# Side-chain swaps in a minibinder against a Sphingomonas CopC domain-containing protein

Target, a CopC domain-containing protein from Sphingomonas: MRRLILSSAAAMLIAAPAFAHPDLVSSTPAADATVAPTNRVEITFSDKLTAQSVGATLEMVDMPGMRMAAPMKMKAATSVSTDGMTLIATTSKPLPKGTYKLTYHVASADTHGVDGDLAFTVQ

Starting minibinder, 63 residues: MAEEEEDDENYDNYLEILERLERLLRYLERAIKSGADGAGPAERLAYYRNYYRYFRSQLKEDA

Predicted structure:
């Protein structure tokens, strides 16, 4: 078939060059987990992060026993681990009971940024 | 940088939830004073007072 020419040129398709997007490898709390009160959220990625290009917003999205008109942004400090692989969000006090979402933006040295979120519950 | 411009909207959200918590706390305090028996109102008071203190500290640290 004449498309074998494409297959030879599409050998370029076999292992597309890796664009090093940081993929979520693990997190603490785990996605959708229920945990005891904690003041620390960690997300470990598949690649080193560029500390200047990371950000995270921690929101309480549900408070048991009280309806919320909008998510509440919690004061949290954002940092990157010493090995560069983990985004860390820290609060000054353990988070109260509630449902939370951490929304993040991270980028690696290859400059491709990714956005994501992580939800968890504190009981 | 852009996250800092959102703080004014979040401040208004905090004020709203704090006002609702204050009303709830006053209601629970009245229920306790009127002789409501059992642990229900006292436990609810402690529960919501914890949120009130937490959200208050998120606006500004009071020593």
């Amino acid at each position: 078939m004449r498309r074998l020419i494409l297959s030879s040129a599409a050998a370029m398709l076999i292992a597309a060059p890796a664009f090093a997007h940081p993929d979520l490898v693990s997190s603490t709390p785990a996605a959708d987990a229920t945990v005891a009160p904690t003041n620390r959220v960690e997300i470990t990625f598949s690649d080193k992060l560029t500390a200047q290009s990371v950000g995270a917003t921690l929101e309480m999205v549900d408070m048991p026993g009280m309806r919320m008109a909008a998510p509440m942004k919690m004061k949290a400090a954002t940092s990157v681990s010493t090995d560069g692989m983990t985004l860390i969000a820290t609060t000054s006090k353990p988070l109260p009971k509630g449902t939370y979402k951490l929304t993040y933006h991270v980028a690696s040295a290859d400059t491709h940024g990714v956005d994501g979120d992580l939800a968890f519950t504190v009981q | 940088m852009a996250e800092e411009e959102e703080d004014d909207e979040n401040y208004d959200n905090y004020l709203e939830i704090l006002e609702r918590l204050e009303r709830l706390l006053r209601y629970l305090e009245r229920a306790i004073k009127s002789g409501a028996d059992g642990a229900g109102p006292a436990e609810r008071l402690a529960y919501y007072r914890n949120y009130y203190r937490y959200f208050r500290s998120q606006l500004k640290e009071d020593a």

The site is mostly loop. It includes a methionine-rich stretch of the target (Met60, Met63, Met66, Met72 and Met74), the neighboring Lys73 and Lys75, and a segment running from Thr91 to Lys97. The binder meets it with two helices. All structures and outcomes here are computed predictions, with no experimental check.

## 1. I17V and Y51R

The call on I17V with Y51R is unfavorable for predicted binding. In the starting binder, Ile17 on helix 1 rests against target Met63, Met66 and Met72. Tyr51 on helix 2 lies against target Met60, Met63, Pro96 and Lys97, and hydrogen-bonds to the Lys97 backbone. The variant cannot be placed reliably. Shortening one side chain and charging the other may spoil nonpolar packing, though their effects are not separable. The starting design stays.

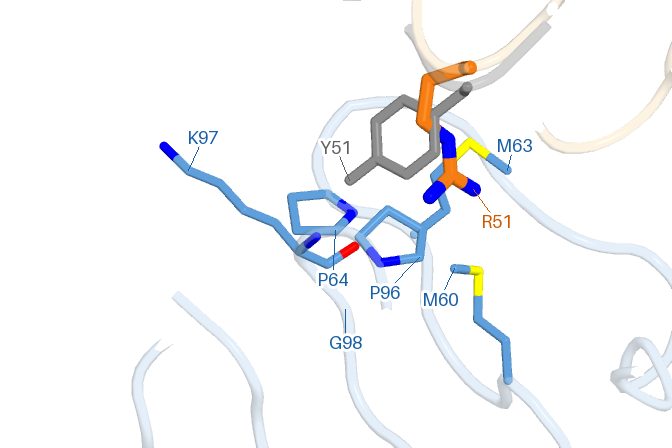
Y51R overlaid on the earlier pose near target Met60, Met63, Pro96 and Lys97, with the old side chain gray, the new one orange and target residues blue. Only one of the repeated predictions is pictured each time, with dashes for its possible hydrogen bonds; some don't hold up in repeat predictions, and the text doesn't count them.

## 2. Y54F

In this model, Y54F appears to leave the binder better at binding. Removing the hydroxyl from this helix 2 ring ends a hydrogen bond to the target's Lys93 backbone but preserves packing against target Met74, Lys93, Leu95 and Pro96. Binder Ser57 gains contact with Lys93, while binder Phe55 loses Met74. A partly buried hydroxyl may cost more in lost hydration than its bond repays. This becomes the best design so far.

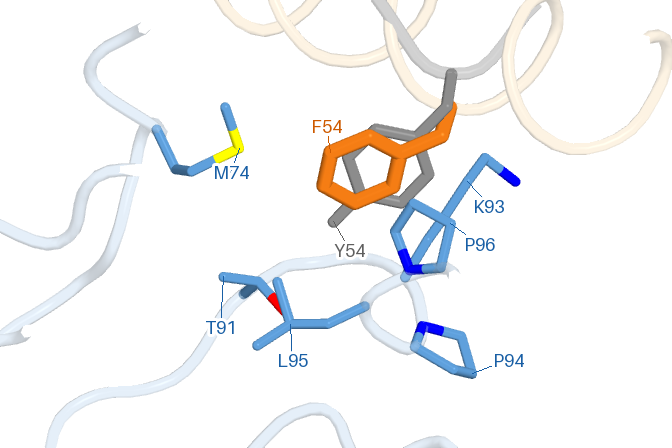
Y54F beside target Met74 and Lys93 through Pro96.

## 3. R20N

For the R20N variant, predicted binding strength shrinks. Arg20 on binder helix 1 lies along target Met66 and hydrogen-bonds to the backbone of target Arg67. Asparagine keeps the packing but loses the bond, probably for lack of reach. The swap is dropped.

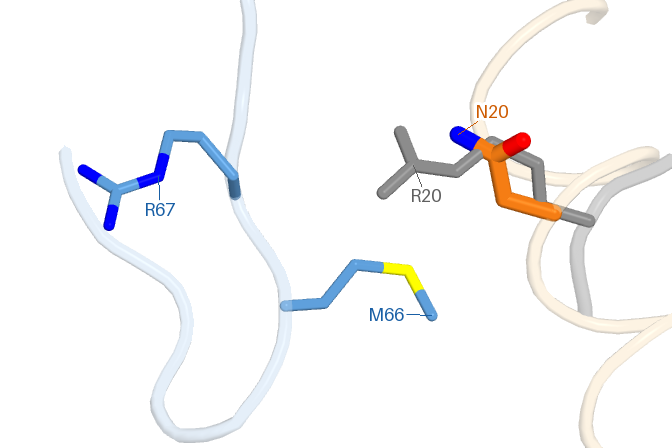
R20N beside target Met66 and Arg67.

## 4. N13H and E61I

Together, N13H and E61I compromise modelled affinity. Both binder positions are peripheral. On helix 1, His13 grazes target Ala70 and Met72 much as asparagine does; on helix 2, Ile61 gives up the glutamate's faint contact with target Lys75. Binder Ile17 and Gln58 gain packing, but binder Asp7 loses its salt bridge to target Lys73. Poorer charge pairing with these lysines may explain the decline. Neither swap is kept.

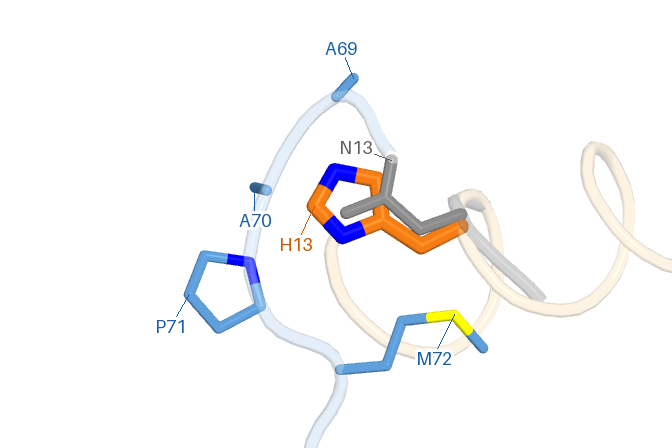
N13H beside target Ala69 through Met72.

## 5. R20S and F55Y

What R20S and F55Y produce is much weaker predicted binding. The model finds no dependable arrangement for the complex. Serine is likely too short to reproduce binder Arg20's contacts with target Met66 and Arg67. Binder Phe55, on helix 2, sits among target Met60, Met63 and Met72, where an added hydroxyl could lack a partner. Either change could be responsible, and both are discarded.

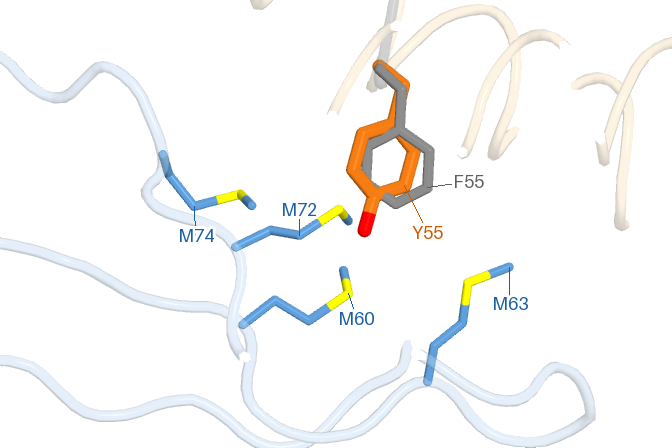
F55Y overlaid on the earlier pose among target Met60, Met63, Met72 and Met74.

## 6. Q58D and E61Y

Evaluated for their effect on predicted binding, Q58D and E61Y come out strongly unfavorable. Near the end of binder helix 2, Gln58 hydrogen-bonds with the backbone of target Lys75, a residue that Glu61 only brushes. The variant's placement is too uncertain to read new contacts. Aspartate is shorter than glutamine and cannot donate a side-chain hydrogen bond, which may matter, as may tyrosine's bulk. The Y54F design stands.

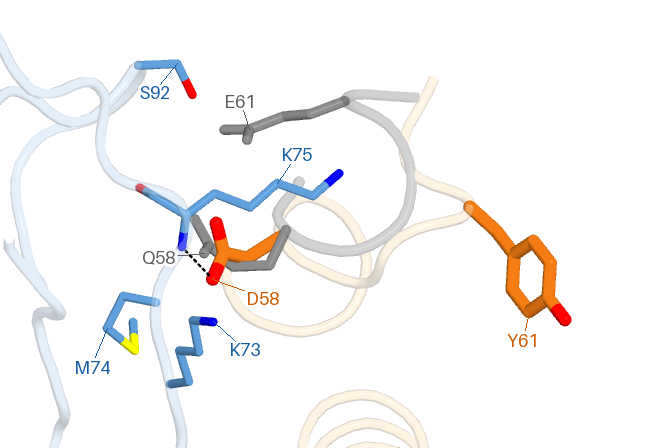
Q58D and E61Y near target Lys73, Met74, Lys75 and Ser92.

## 7. S57Q and D62E

In the model, S57Q and D62E appear to make the binder better at engaging its target. Both lengthen side chains on helix 2. Gln57 lies against target Lys93, as serine does, and Glu62 just reaches target Lys75, whereas aspartate has no lasting contact. Binder Gln58 trades a hydrogen bond from its own backbone for packing on Lys75. Extra reach may help, but these small shifts single out neither swap. Both join Y54F in the best design so far.

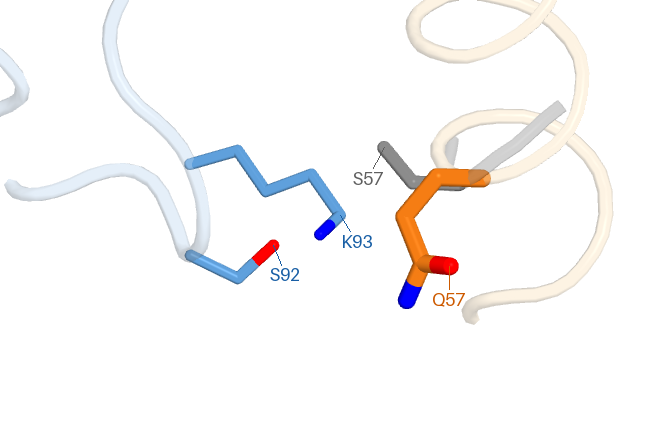
S57Q beside target Ser92 and Lys93.

## 8. R20N and Y48F

With R20N and Y48F, computed binding strength falls sharply. Tyr48 on binder helix 2 contacts target Met63 and Gly65 and hydrogen-bonds to the Gly65 backbone. Phenylalanine has no hydroxyl for that bond, and asparagine at binder position 20 already misses target Arg67 in variant 3. No trustworthy pose emerges, perhaps because both holds on the same loop go at once. The pair is set aside.

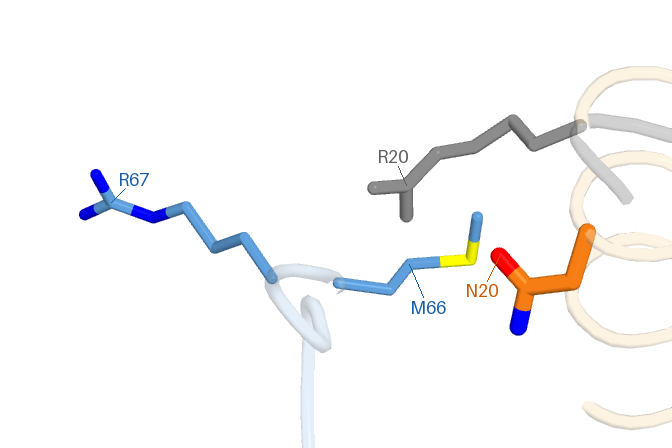
R20N overlaid on the earlier pose beside target Met66 and Arg67.

## 9. I17M and R20N

The I17M and R20N swaps reduce predicted affinity. Binder Met17 extends isoleucine's packing on target Met66 and Met72 to include Met63 and Met68. Binder Asn20, however, loses the bond to the target's Arg67 backbone and only skims Met66. The result resembles R20N alone, suggesting that the broader packing does not make up for the arginine. Neither is carried forward.

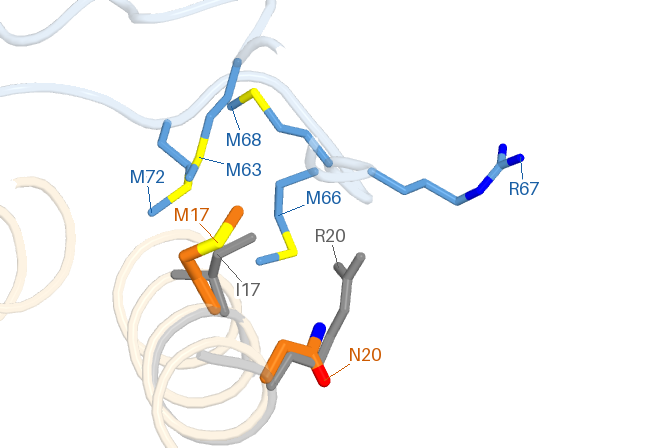
I17M and R20N among target Met63, Met66, Arg67, Met68 and Met72.

## 10. Y47Q and E62V

Y47Q and E62V yield much tighter modelled binding. On binder helix 2, Gln47 preserves tyrosine's hydrogen bond to the target's Pro64 backbone while giving up contact with target Lys97. Val62 packs against target Lys75, which glutamate hardly reaches; a lysine's hydrocarbon stem can suit a nonpolar neighbor.

Other binder contacts shift too. Asp7 gains a salt bridge to Lys75, Tyr14 bonds to its backbone, and Ile17 gains target Met63. Asn10 lets go of target Lys73, and Glu61 of Lys75. This regrouping around Lys75 may underlie the gain, though neither swap is tested alone. Both enter the best design so far.

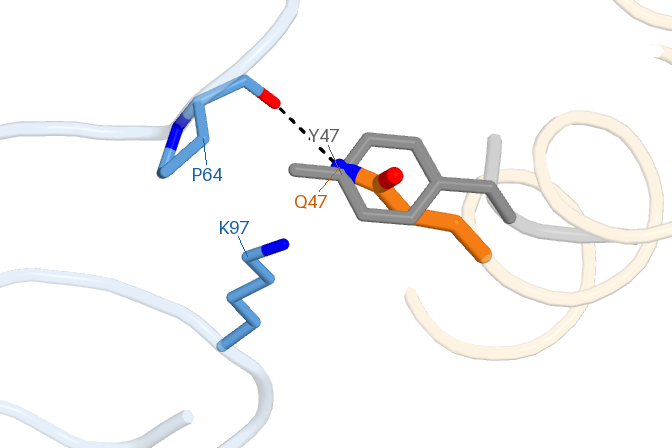
Y47Q beside target Pro64 and Lys97.

## 11. R56Q

The call on R56Q is neutral for predicted binding. Neither arginine nor glutamine at this binder helix 2 position makes sustained contact with the target, which fits the lack of effect. Arg56 stays.

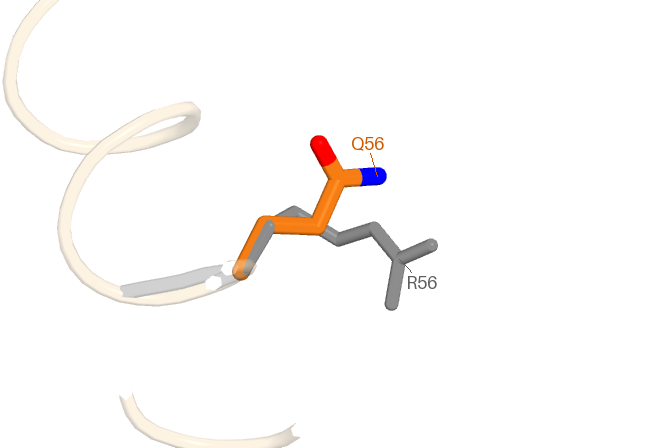
R56Q, with no target residue close enough to draw.

## 12. L24K and F54D

In this model, L24K and F54D appear to leave the binder far worse at binding. Before the swaps, Leu24 on helix 1 covers target Met66, and Phe54 nestles against target Met74 and Lys93 through Pro96. The variant adopts a different pose, with binder Lys24 off the target and Asp54 forming a salt bridge to target Lys97. Charged groups probably fit these nonpolar contacts poorly, and the new bridge does not rescue the design. Both are rejected.

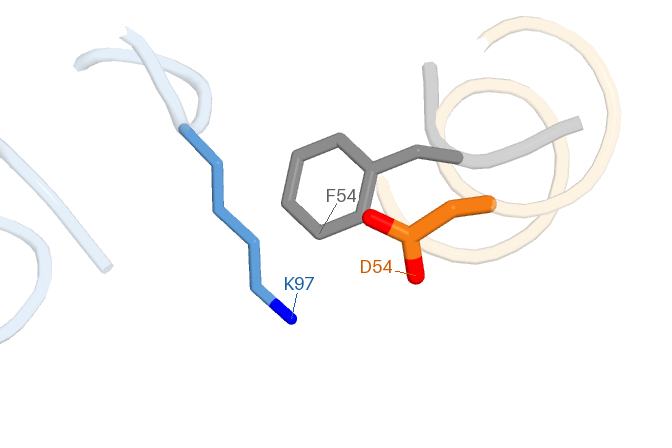
F54D near target Lys97, with the old binder overlaid on the new pose.

## 13. L24N and Q47N

For the L24N and Q47N variant, predicted binding strength persists. Binder Asn24 only grazes target Met66, and binder Asn47 brushes target Pro64 and Lys97 without glutamine's hydrogen bond. Meanwhile binder Tyr14 gains packing on target Lys73, and binder Glu43 forms a salt bridge to Lys97. These gains may offset the losses, or the lost contacts may be minor. The best design so far is unchanged.

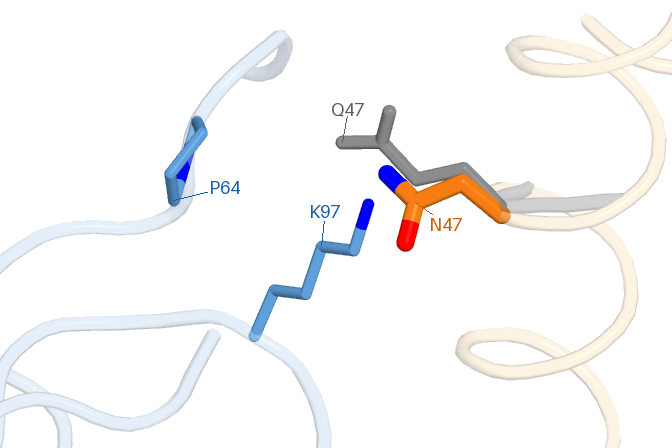
Q47N beside target Pro64 and Lys97.

## 14. F54M and E61D

F54M with E61D severely compromises computed affinity. Binder Met54 still touches target Met74, Lys93 and Pro96 but misses Pro94 and Leu95. Binder Asp61 lies against target Lys75 in place of glutamate's hydrogen bond to target Ser92. Binder Asn10 returns to target Lys73, while Asp7 and Tyr14 lose their links to Lys75 and Leu24 leaves target Met66. A flexible chain may fill the ring's place poorly, but the shorter acid could also contribute. Neither is retained.

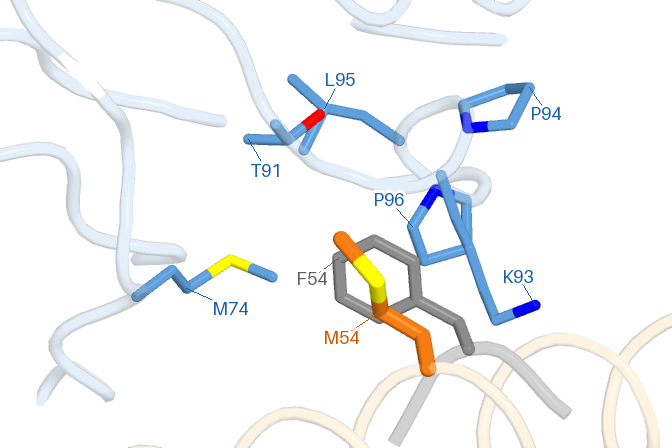
F54M beside target Met74 and Lys93 through Pro96.

## 15. N10M and R20N

What N10M and R20N produce is essentially unaltered predicted binding. On binder helix 1, Met10 packs along target Lys73 and Lys75, where asparagine only brushes Lys73. Binder Asn20 again lacks the bond to target Arg67 and scarcely meets Met66. The methionine may compensate, or this later design may depend less on Arg20. The pair is not adopted.

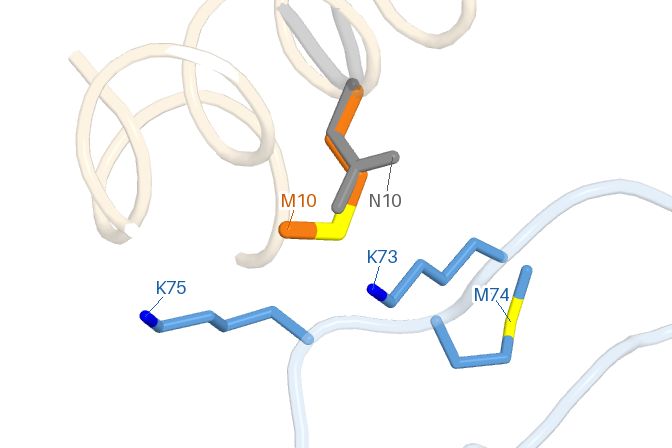
N10M beside target Lys73, Met74 and Lys75.

## 16. I17M

Evaluated alone, I17M is neutral for modelled binding. Binder Met17 keeps isoleucine's contacts with target Met63 and Met72 and adds Met66, while binder Tyr14 gains target Lys73. Either nonpolar side chain seems adequate here, and the additional contact brings no clear benefit. Ile17 stays.

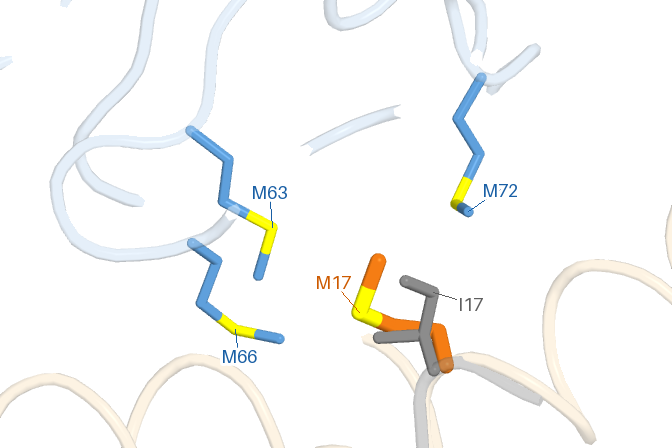
I17M among target Met63, Met66 and Met72.

## The final design and what the target favors

The best design overall is variant 10, which differs from the start by Y47Q, Y54F, S57Q and D62V. It is predicted to bind far better, with a confidently modelled interface.

Final minibinder: MAEEEEDDENYDNYLEILERLERLLRYLERAIKSGADGAGPAERLAQYRNYYRFFRQQLKEVA

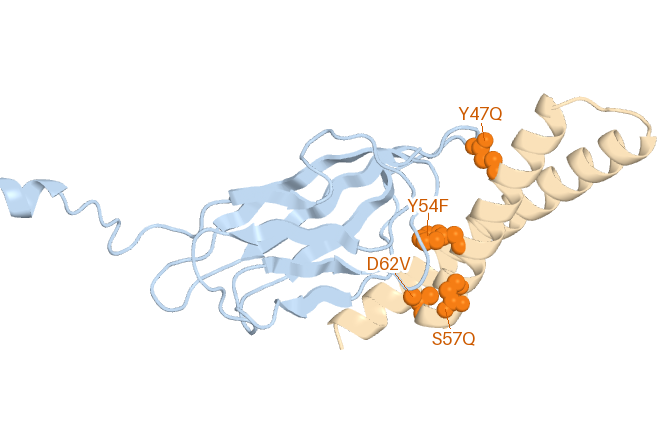
The final complex, with the target pale blue, the binder pale orange and side chains that differ from the start as orange spheres.

The predictions favor a nonpolar, largely aromatic center. Binder Tyr51 and Phe55 cover the target's methionines, helped by isoleucine or methionine at 17, with Leu21 and the more replaceable Leu24 on target Met66. At binder position 54, against target Met74 and Lys93 through Pro96, phenylalanine is preferred over tyrosine.

Around that center, the favored design hydrogen-bonds to exposed target backbone: binder Arg20 to Arg67, Tyr48 to Gly65, Tyr14 to Lys73 and Lys75, and Gln58 to Lys75. Gln47's bond to target Pro64 seems more dispensable. Target Lys75 also takes both charge and packing, from binder Glu3, Asp7 and Val62, while binder Gln57 rests on target Lys93 and Glu61 bonds to target Ser92.

The predictions argue against shortening binder Arg20, although that is tolerated alongside Met10 in the later design. On evidence from paired swaps only, they also discourage charge at binder positions 24, 51 and 54, methionine at 54, adding a hydroxyl at 55 or removing one at 48, and replacing Gln58 or Glu61.